# Antibody Fv variants against a DUF960 domain-containing protein

Target, a DUF960 domain-containing protein from Bacillales (residues unprefixed): MFEPNKLFYMTRAIAEELPVEHQQFIVQYILKHHQQLTDYLQIFEFYIEDDQQWFIQRQEEPERETTIFVELTTARPIERKVWIMDQVDHVMMLFPEDY

Starting Fv (heavy chain H: and light chain L:, each numbered sequentially): VH: QVQLVQSGAEVKKPGSSVKVSCKASGYSYSIKVISWVRQAPGQGLEYLGIIFSVDGETNYNEKFKGRVTITADKSTSTAYMELSSLRSEDTAVYYCARTYRLKNIPAGIMAVWGQGTMVTVSS VL: DVVMTQSPLSLPVTLGQPASISCRSSQSVDDIFGMSRLYWFQQRPGQSPRRLIYEISNRDSGVPDRFSGSGSGTDFTLKISRVEAEDVGVYYCMQKRKMQLTFGQGTKLEIK

Here is the predicted structure of the unmutated complex.
Amino acid sequence: MFEPNKLFYMTRAIAEELPVEHQQFIVQYILKHHQQLTDYLQIFEFYIEDDQQWFIQRQEEPERETTIFVELTTARPIERKVWIMDQVDHVMMLFPEDY
Amino acid sequence: QVQLVQSGAEVKKPGSSVKVSCKASGYSYSIKVISWVRQAPGQGLEYLGIIFSVDGETNYNEKFKGRVTITADKSTSTAYMELSSLRSEDTAVYYCARTYRLKNIPAGIMAVWGQGTMVTVSS
Amino acid sequence: DVVMTQSPLSLPVTLGQPASISCRSSQSVDDIFGMSRLYWFQQRPGQSPRRLIYEISNRDSGVPDRFSGSGSGTDFTLKISRVEAEDVGVYYCMQKRKMQLTFGQGTKLEIK
Repeated sequence: MFEPNKLFYMTRAIAEELPVEHQQFIVQYILKHHQQLTDYLQIFEFYIEDDQQWFIQRQEEPERETTIFVELTTARPIERKVWIMDQVDHVMMLFPEDY
Repeated sequence: QVQLVQSGAEVKKPGSSVKVSCKASGYSYSIKVISWVRQAPGQGLEYLGIIFSVDGETNYNEKFKGRVTITADKSTSTAYMELSSLRSEDTAVYYCARTYRLKNIPAGIMAVWGQGTMVTVSS
Repeated sequence: DVVMTQSPLSLPVTLGQPASISCRSSQSVDDIFGMSRLYWFQQRPGQSPRRLIYEISNRDSGVPDRFSGSGSGTDFTLKISRVEAEDVGVYYCMQKRKMQLTFGQGTKLEIK
């Protein structure tokens, strides 16, 4: 799942509402950790702690949760949940409400 | 094979609440994506809401005006549906239903159904 | 809201004859992935619903090949090539576009 040669697509809502810097951190995380991403649905929860950007990555089976500091250079910190879904021939980035 | 076992039948008075449980058992211990559907006597199926157990994301049918709350407890592989401010028209059989995986790709929703829970609302 | 309209609502059929159930949506049921999220369910008398077909035409495991689904856009069909006594029950189409799910009214299949 999430093989590095898959094309990444995004919903219109992601393209309009999620800053590019946050999108890039998700993509970088997936490329680095794809061998541990064994569930079709990956959850990225962006949250703010002490005015700094973090996300929690989750998958359900096998259970995996990682917490990552996001060093932003241009975008402001946000609180937003993002889903990443493996669709066999591509990967889609979406907000839960887009599903 | 996954089985969904629901809590028993309930008789309720108007204005009260009901909470129906749905426990996953068998080969799978995960509740995954659980949908709730009801069927009034002699009527068709009506969607209530859905929950993704991995992150707690929910969506509800607007008809119920915030009367429905769906939750999940991953530690017990159990989903819950609570309907408040009960009315006589809420008398129905309440079903839970879930997805299953075909390999590592889900084969859509409502693949496996619980046995149903009769909720009777009468004064 | 997507409204799903089934026809007929009552379908008496002679054993061994074909049956066809129509389902129309008020708008496209394609999701953001370009996938048509259209499902068919069977409910035998006194039983829980059972999924027959997912995503227009894919039969679930254990569903006889006399059941087939087809359609596109807003028009969908469930066919039974040869009705058997065990096919008695109510059939529902359902769409899932986004997280808003709607069922058709149901079609009651009876042996005449």

All structures and changes in binding described here are computed predictions, not measurements.

## 1. H:Ser53→Ile and H:Val54→Leu

The predicted verdict on H:Ser53→Ile with H:Val54→Leu is detrimental. In the starting CDR-H2, H:Ser53 hydrogen-bonds to target Glu60, and H:Val54 rests against Ile43 and Glu60. The variant cannot be placed reliably on the target. Losing the hydroxyl, adding bulk, or both may be responsible.

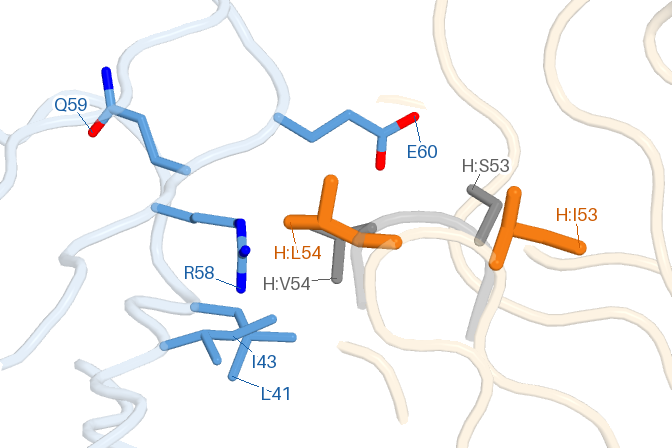
H:Ser53→Ile and H:Val54→Leu near Ile43, Gln59 and Glu60, with old side chains gray, new ones orange and target residues blue. Dashes in these pictures mark polar contacts in a single prediction; a bond that most other predictions lack is treated as absent in the text.

## 2. H:Asp55→Trp

The H:Asp55→Trp variant is dropped, with weaker predicted binding. The CDR-H2 aspartate forms a salt bridge with Lys81, hydrogen-bonds to Trp83 and lies against Ile43. No dependable complex emerges with tryptophan, which probably fits poorly and cannot replace the charge.

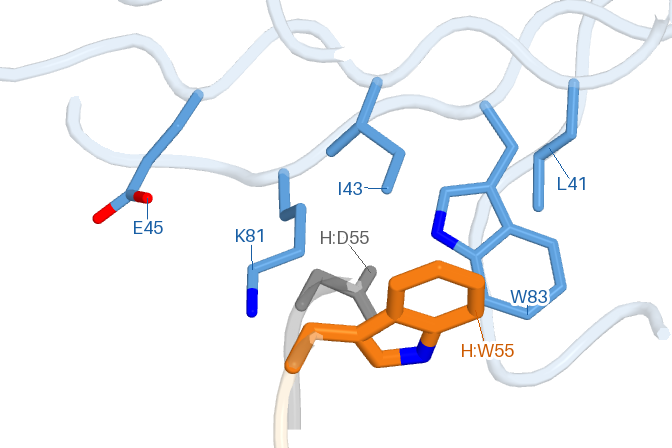
H:Asp55→Trp beside target Ile43, Lys81 and Trp83.

## 3. H:Lys32→Gly

The H:Lys32→Gly variant is predicted to engage the target more strongly than the start and becomes the parent sequence. The CDR-H1 lysine's salt bridges to Glu60 and Glu61 give way to a backbone hydrogen bond to Glu60. That glutamate also gains packing from H:Ser30 and a salt bridge from H:Arg101. Removing the side chain may let the loops close around Glu60, outweighing lost light-chain contacts with Thr11 and Tyr99.

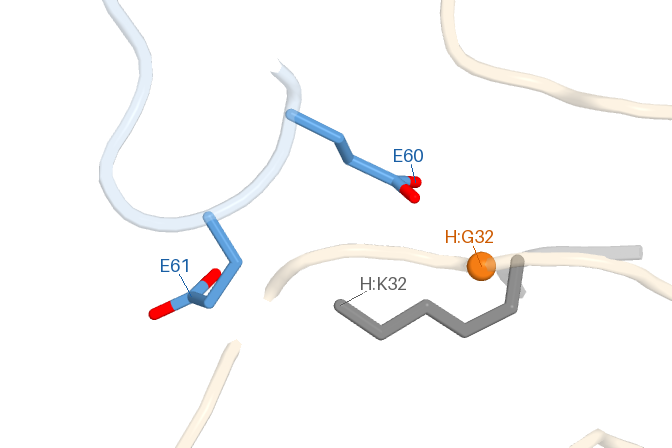
H:Lys32→Gly beside target Glu60 and Glu61.

## 4. H:Gly32→Lys and H:Lys103→Pro

Combining H:Gly32→Lys with H:Lys103→Pro is computed to be detrimental. The restored lysine pairs with Asp39, but Glu60 loses its bond to the binder backbone and its bridge to H:Arg101. Position H:103 only grazes Met1 either way. Given trial 3, the lysine is the likelier cause.

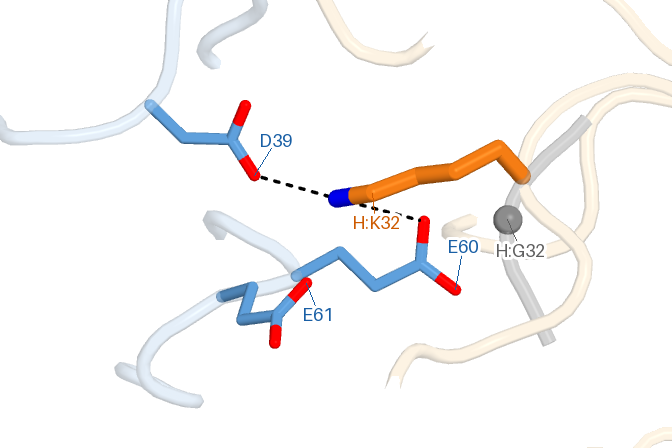
H:Gly32→Lys near target Asp39, Glu60 and Glu61.

## 5. H:Ser28→Thr

H:Ser28→Thr brings no appreciable predicted gain or loss and is not kept. The serine's hydrogen bond to Glu61 fades to a glancing contact, suggesting that this CDR-H1 bond contributes little.

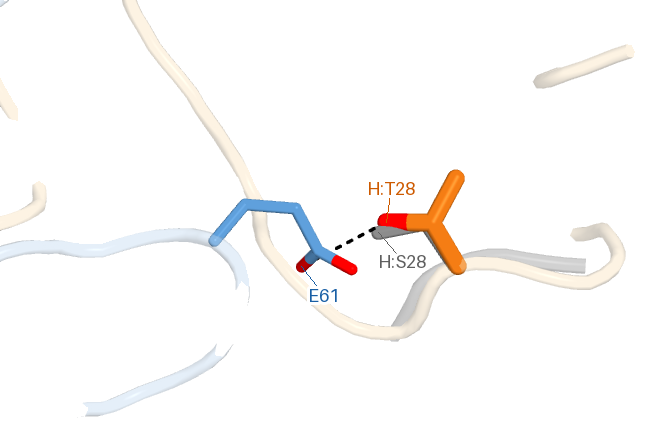
H:Ser28→Thr beside target Glu61.

## 6. H:Gly32→Val

The H:Gly32→Val variant is predicted to engage the target far less strongly than the parent sequence. It yields no trustworthy binding geometry. A branched side chain plausibly obstructs the backbone's approach to Glu60, which glycine permits.

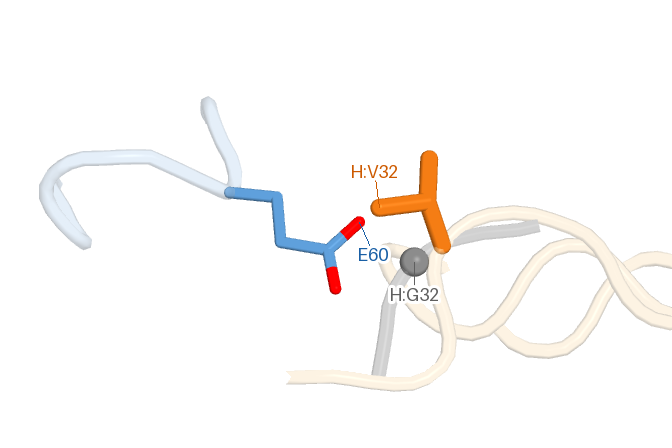
H:Gly32→Val beside target Glu60.

## 7. H:Val54→Tyr

The computed verdict on H:Val54→Tyr is strongly detrimental. Valine nestles among Ile43, Gln59 and Glu60, whereas the variant has no reliable placement. The space is probably too tight for an aromatic ring.

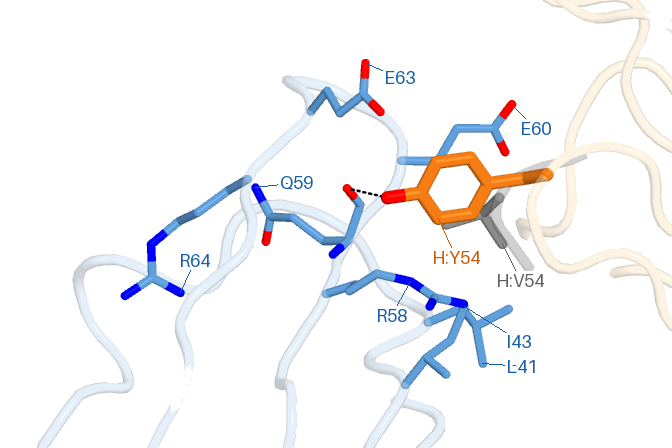
H:Val54→Tyr among target Leu41, Ile43, Gln59 and Glu60.

## 8. H:Ile31→Tyr and H:Lys103→Val

The variant with H:Ile31→Tyr and H:Lys103→Val is dropped, with much weaker predicted binding. The original residues only brush Glu60 and Met1, respectively, and the new complex is uncertain. The contacts do not explain so large a loss.

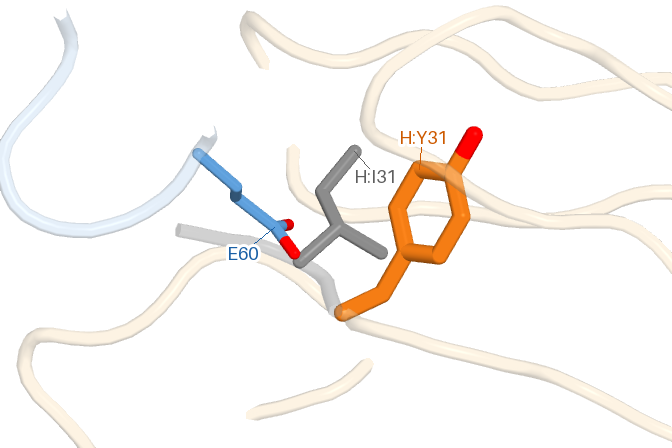
H:Ile31→Tyr beside target Glu60.

## 9. H:Val54→Lys and H:Arg101→Ile

With H:Val54→Lys and H:Arg101→Ile, the Fv is expected to bind far less strongly than the parent sequence. No convincing complex results. Lysine brings length and charge to valine's packing site, while isoleucine cannot keep the CDR-H3 arginine's salt bridges to Asp39 and Glu60. Either could hurt.

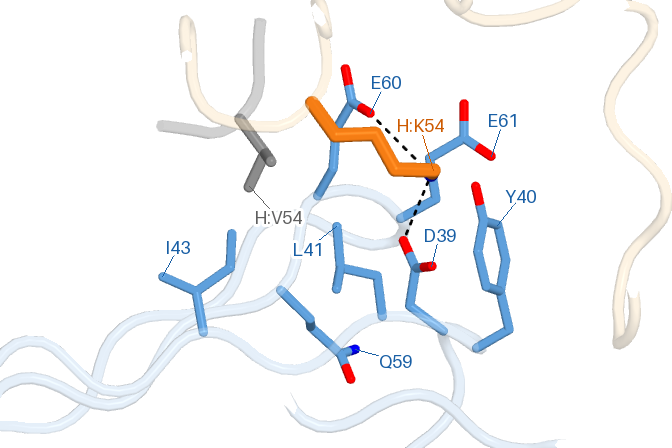
H:Val54→Lys near target Ile43, Gln59 and Glu60.

## 10. H:Ser30→Thr and H:Asp55→Pro

Pairing H:Ser30→Thr with H:Asp55→Pro is predicted to be highly detrimental. In the parent sequence, H:Ser30 contacts Glu60 and Glu61, and H:Asp55 holds Lys81 through both backbone and side chain. The variant's placement is unresolved. Proline removes the charge and may distort CDR-H2, though its effect is not isolated.

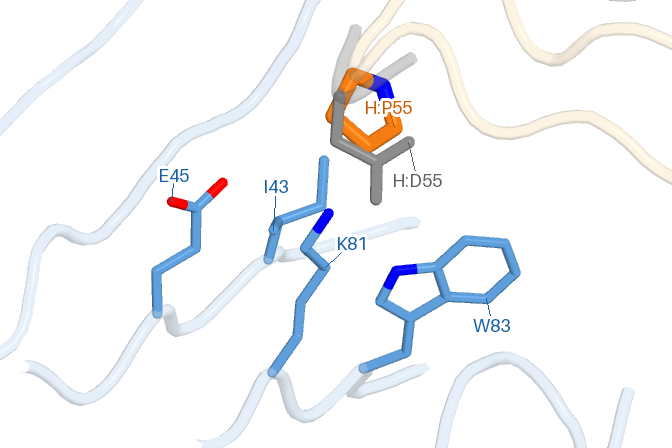
H:Asp55→Pro beside target Ile43, Lys81 and Trp83.

## 11. L:Phe33→Asn and L:Lys98→Met

The variant with L:Phe33→Asn and L:Lys98→Met is set aside, as computed binding is far worse. The CDR-L1 phenylalanine covers Met85, Gln87, Met92 and Tyr99, while the CDR-L3 lysine only skims Tyr99. Lost aromatic packing could matter, but without a reliable complex or separate edits the cause stays open.

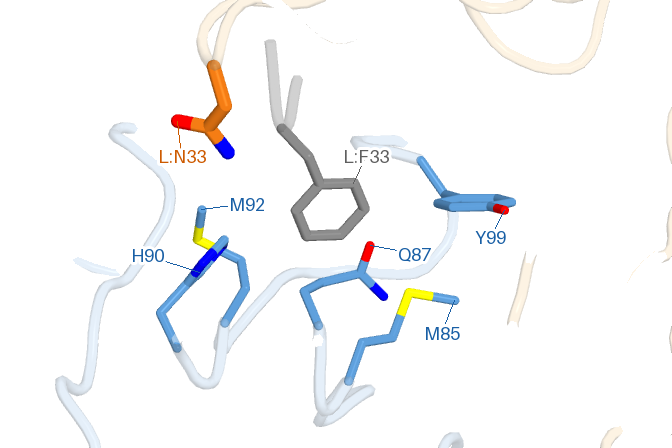
L:Phe33→Asn overlaid on the parent sequence's pose, near target Met85, Gln87, Met92 and Tyr99.

## 12. H:Arg101→Ile

H:Arg101→Ile alone is predicted to engage the target less strongly than the parent sequence. Salt bridges to Asp39 and Glu60 and packing against Tyr40 are exchanged for contact with Met85. This acidic patch appears to favor a positive charge. The loss is smaller than in trial 9, implying that H:Val54→Lys adds harm there.

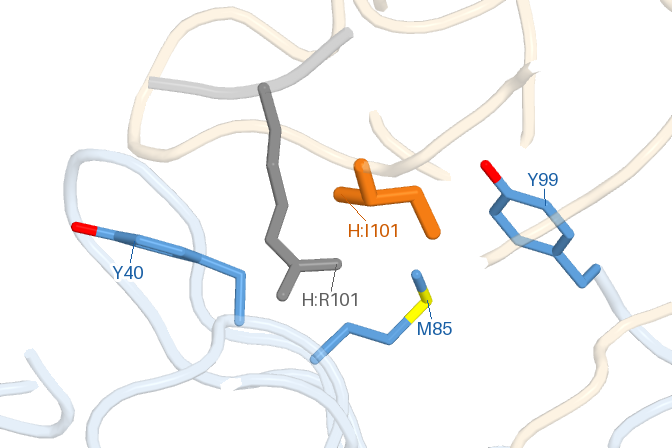
H:Arg101→Ile near target Tyr40, Met85 and Tyr99, with the old binder overlaid on the new pose.

## 13. H:Val54→Ile and L:Phe33→Glu

The predicted verdict on H:Val54→Ile with L:Phe33→Glu is severely detrimental. One edit enlarges the side chain against Ile43, and the other puts a charge where a ring met Met85 and Met92. The bound arrangement is uncertain, and neither edit can be blamed alone.

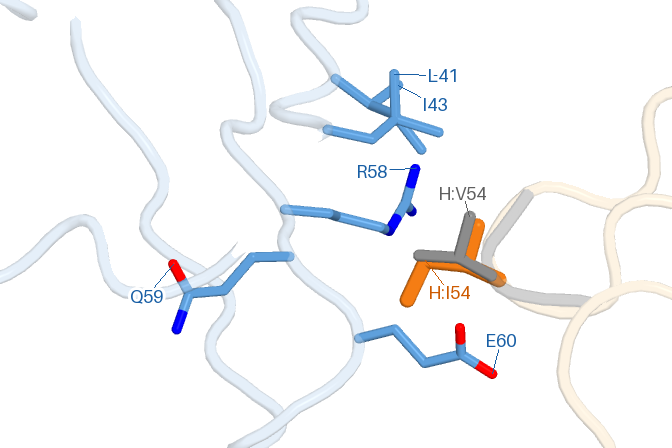
H:Val54→Ile near target Ile43, Gln59 and Glu60.

## 14. H:Ser28→Gly and H:Thr99→Glu

The variant with H:Ser28→Gly and H:Thr99→Glu is kept as the parent sequence, with better predicted binding. In CDR-H3, threonine has no lasting target contact, whereas the longer glutamate hydrogen-bonds to Tyr40 and lies against it. Glycine gives up the Glu61 bond that seems dispensable in trial 5. Reaching Tyr40 plausibly explains the gain, although glycine's flexibility may contribute.

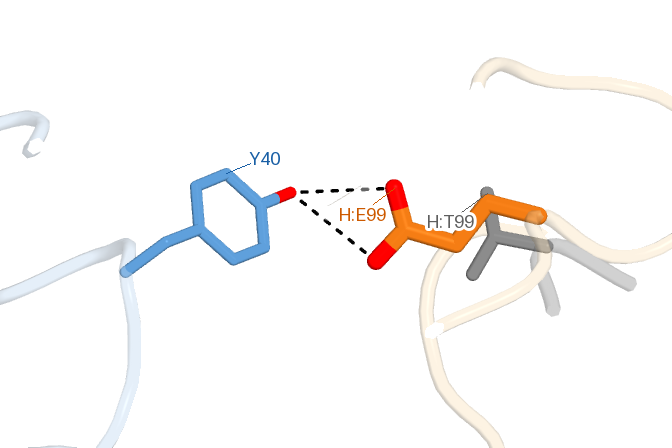
H:Thr99→Glu beside target Tyr40.

## 15. H:Gly32→His and H:Val54→Leu

With H:Gly32→His and H:Val54→Leu, modelled binding is far weaker than for the parent sequence. Both edits enlarge residues that touch Glu60, and no credible placement is found. Crowding would fit the earlier results at both positions.

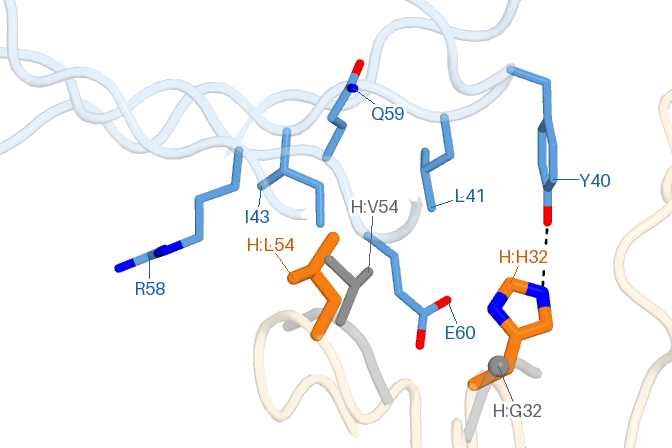
H:Gly32→His and H:Val54→Leu near target Tyr40, Ile43 and Glu60.

## 16. L:Phe33→Asp

L:Phe33→Asp is computed to be essentially inconsequential and is not carried forward. Aspartate loses much of the ring's packing but still touches Met92 and hydrogen-bonds to His90. CDR-L3 gains contacts with Asp98 and Tyr99, which may compensate. The ring thus seems dispensable here, so its loss alone may not explain trials 11 and 13.

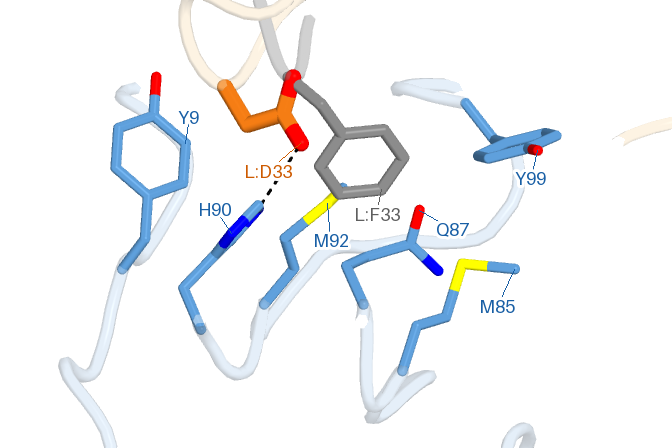
L:Phe33→Asp near target Met85, His90, Met92 and Tyr99.

## 17. L:Gly34→Asp and L:Leu101→Phe

The variant with L:Gly34→Asp and L:Leu101→Phe is predicted to bind better and becomes the parent sequence. Neither old residue contacts the target steadily. The aspartate only grazes Arg12 and Asp98, and the phenylalanine brushes Tyr99.

Elsewhere, L:Asp31 gains a salt bridge to Arg12, H:Ile109 meets Tyr99, and H:Ser53 hydrogen-bonds to Glu60. L:Phe33 leaves Met92 and Tyr99, and H:Asp55 loses its backbone bond to Lys81. The benefit may come indirectly from a resettled interface, and cannot be assigned to either edit.

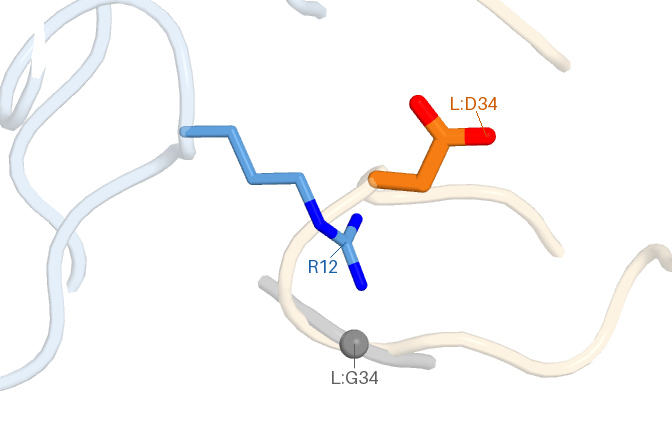
L:Gly34→Asp near target Arg12, with the old binder overlaid on the new pose.

## 18. L:Ile32→Leu

The L:Ile32→Leu variant is predicted to engage the target about as strongly as the parent sequence, which is retained. Leucine keeps the CDR-L1 contact with Tyr9 and adds His90 and Met92, but H:Asn104 loses its hold on Thr38, Asp39 and Tyr40. These changes may cancel.

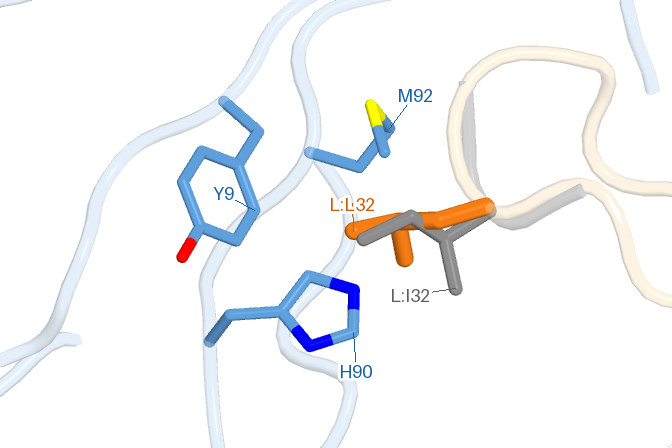
L:Ile32→Leu beside target Tyr9, His90 and Met92.

## The best design and what the target favors

Best design overall: VH: QVQLVQSGAEVKKPGSSVKVSCKASGYGYSIGVISWVRQAPGQGLEYLGIIFSVDGETNYNEKFKGRVTITADKSTSTAYMELSSLRSEDTAVYYCAREYRLKNIPAGIMAVWGQGTMVTVSS VL: DVVMTQSPLSLPVTLGQPASISCRSSQSVDDIFDMSRLYWFQQRPGQSPRRLIYEISNRDSGVPDRFSGSGSGTDFTLKISRVEAEDVGVYYCMQKRKMQFTFGQGTKLEIK

It carries H:Ser28→Gly, H:Lys32→Gly, H:Thr99→Glu, L:Gly34→Asp and L:Leu101→Phe. Its predicted binding is far better than that of the start, and its interface is modelled with confidence.

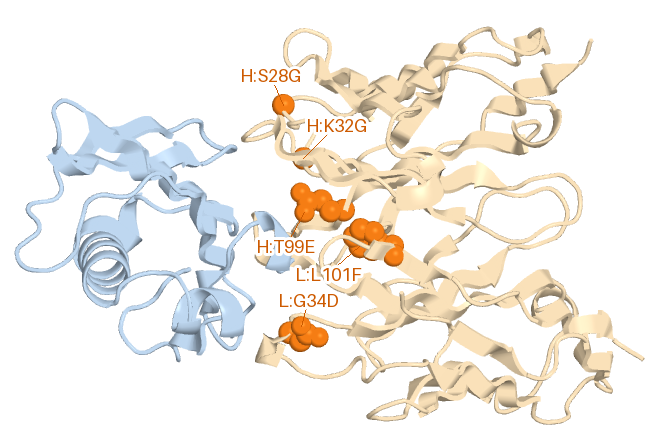
The whole final complex, with the target pale blue, the binder pale orange and side chains that differ from the start as orange spheres.

Around target Glu60, the predictions favor small residues: glycine at H:32 for a backbone hydrogen bond, serine at H:53, and valine at H:54 against Ile43. They also favor complementary charges, with H:Arg101 bridging Asp39 and Glu60, H:Asp55 and H:Glu57 at Lys81, and L:Asp31 at Arg12.

The target's aromatic residues supply much of the modelled packing. H:Phe52 and L:Met99 lie against Trp83 and Tyr99, while Tyr40 is met by H:Pro106 and by H:Glu99, despite that glutamate's nearness to the like-charged Glu60.

Positions H:28, L:32 and L:33 appear to tolerate some change. The predictions argue against adding a side chain at H:32, enlarging H:Val54, replacing H:Asp55 with a bulky or rigid neutral residue, or trading the charge of H:Arg101 for a hydrophobic contact.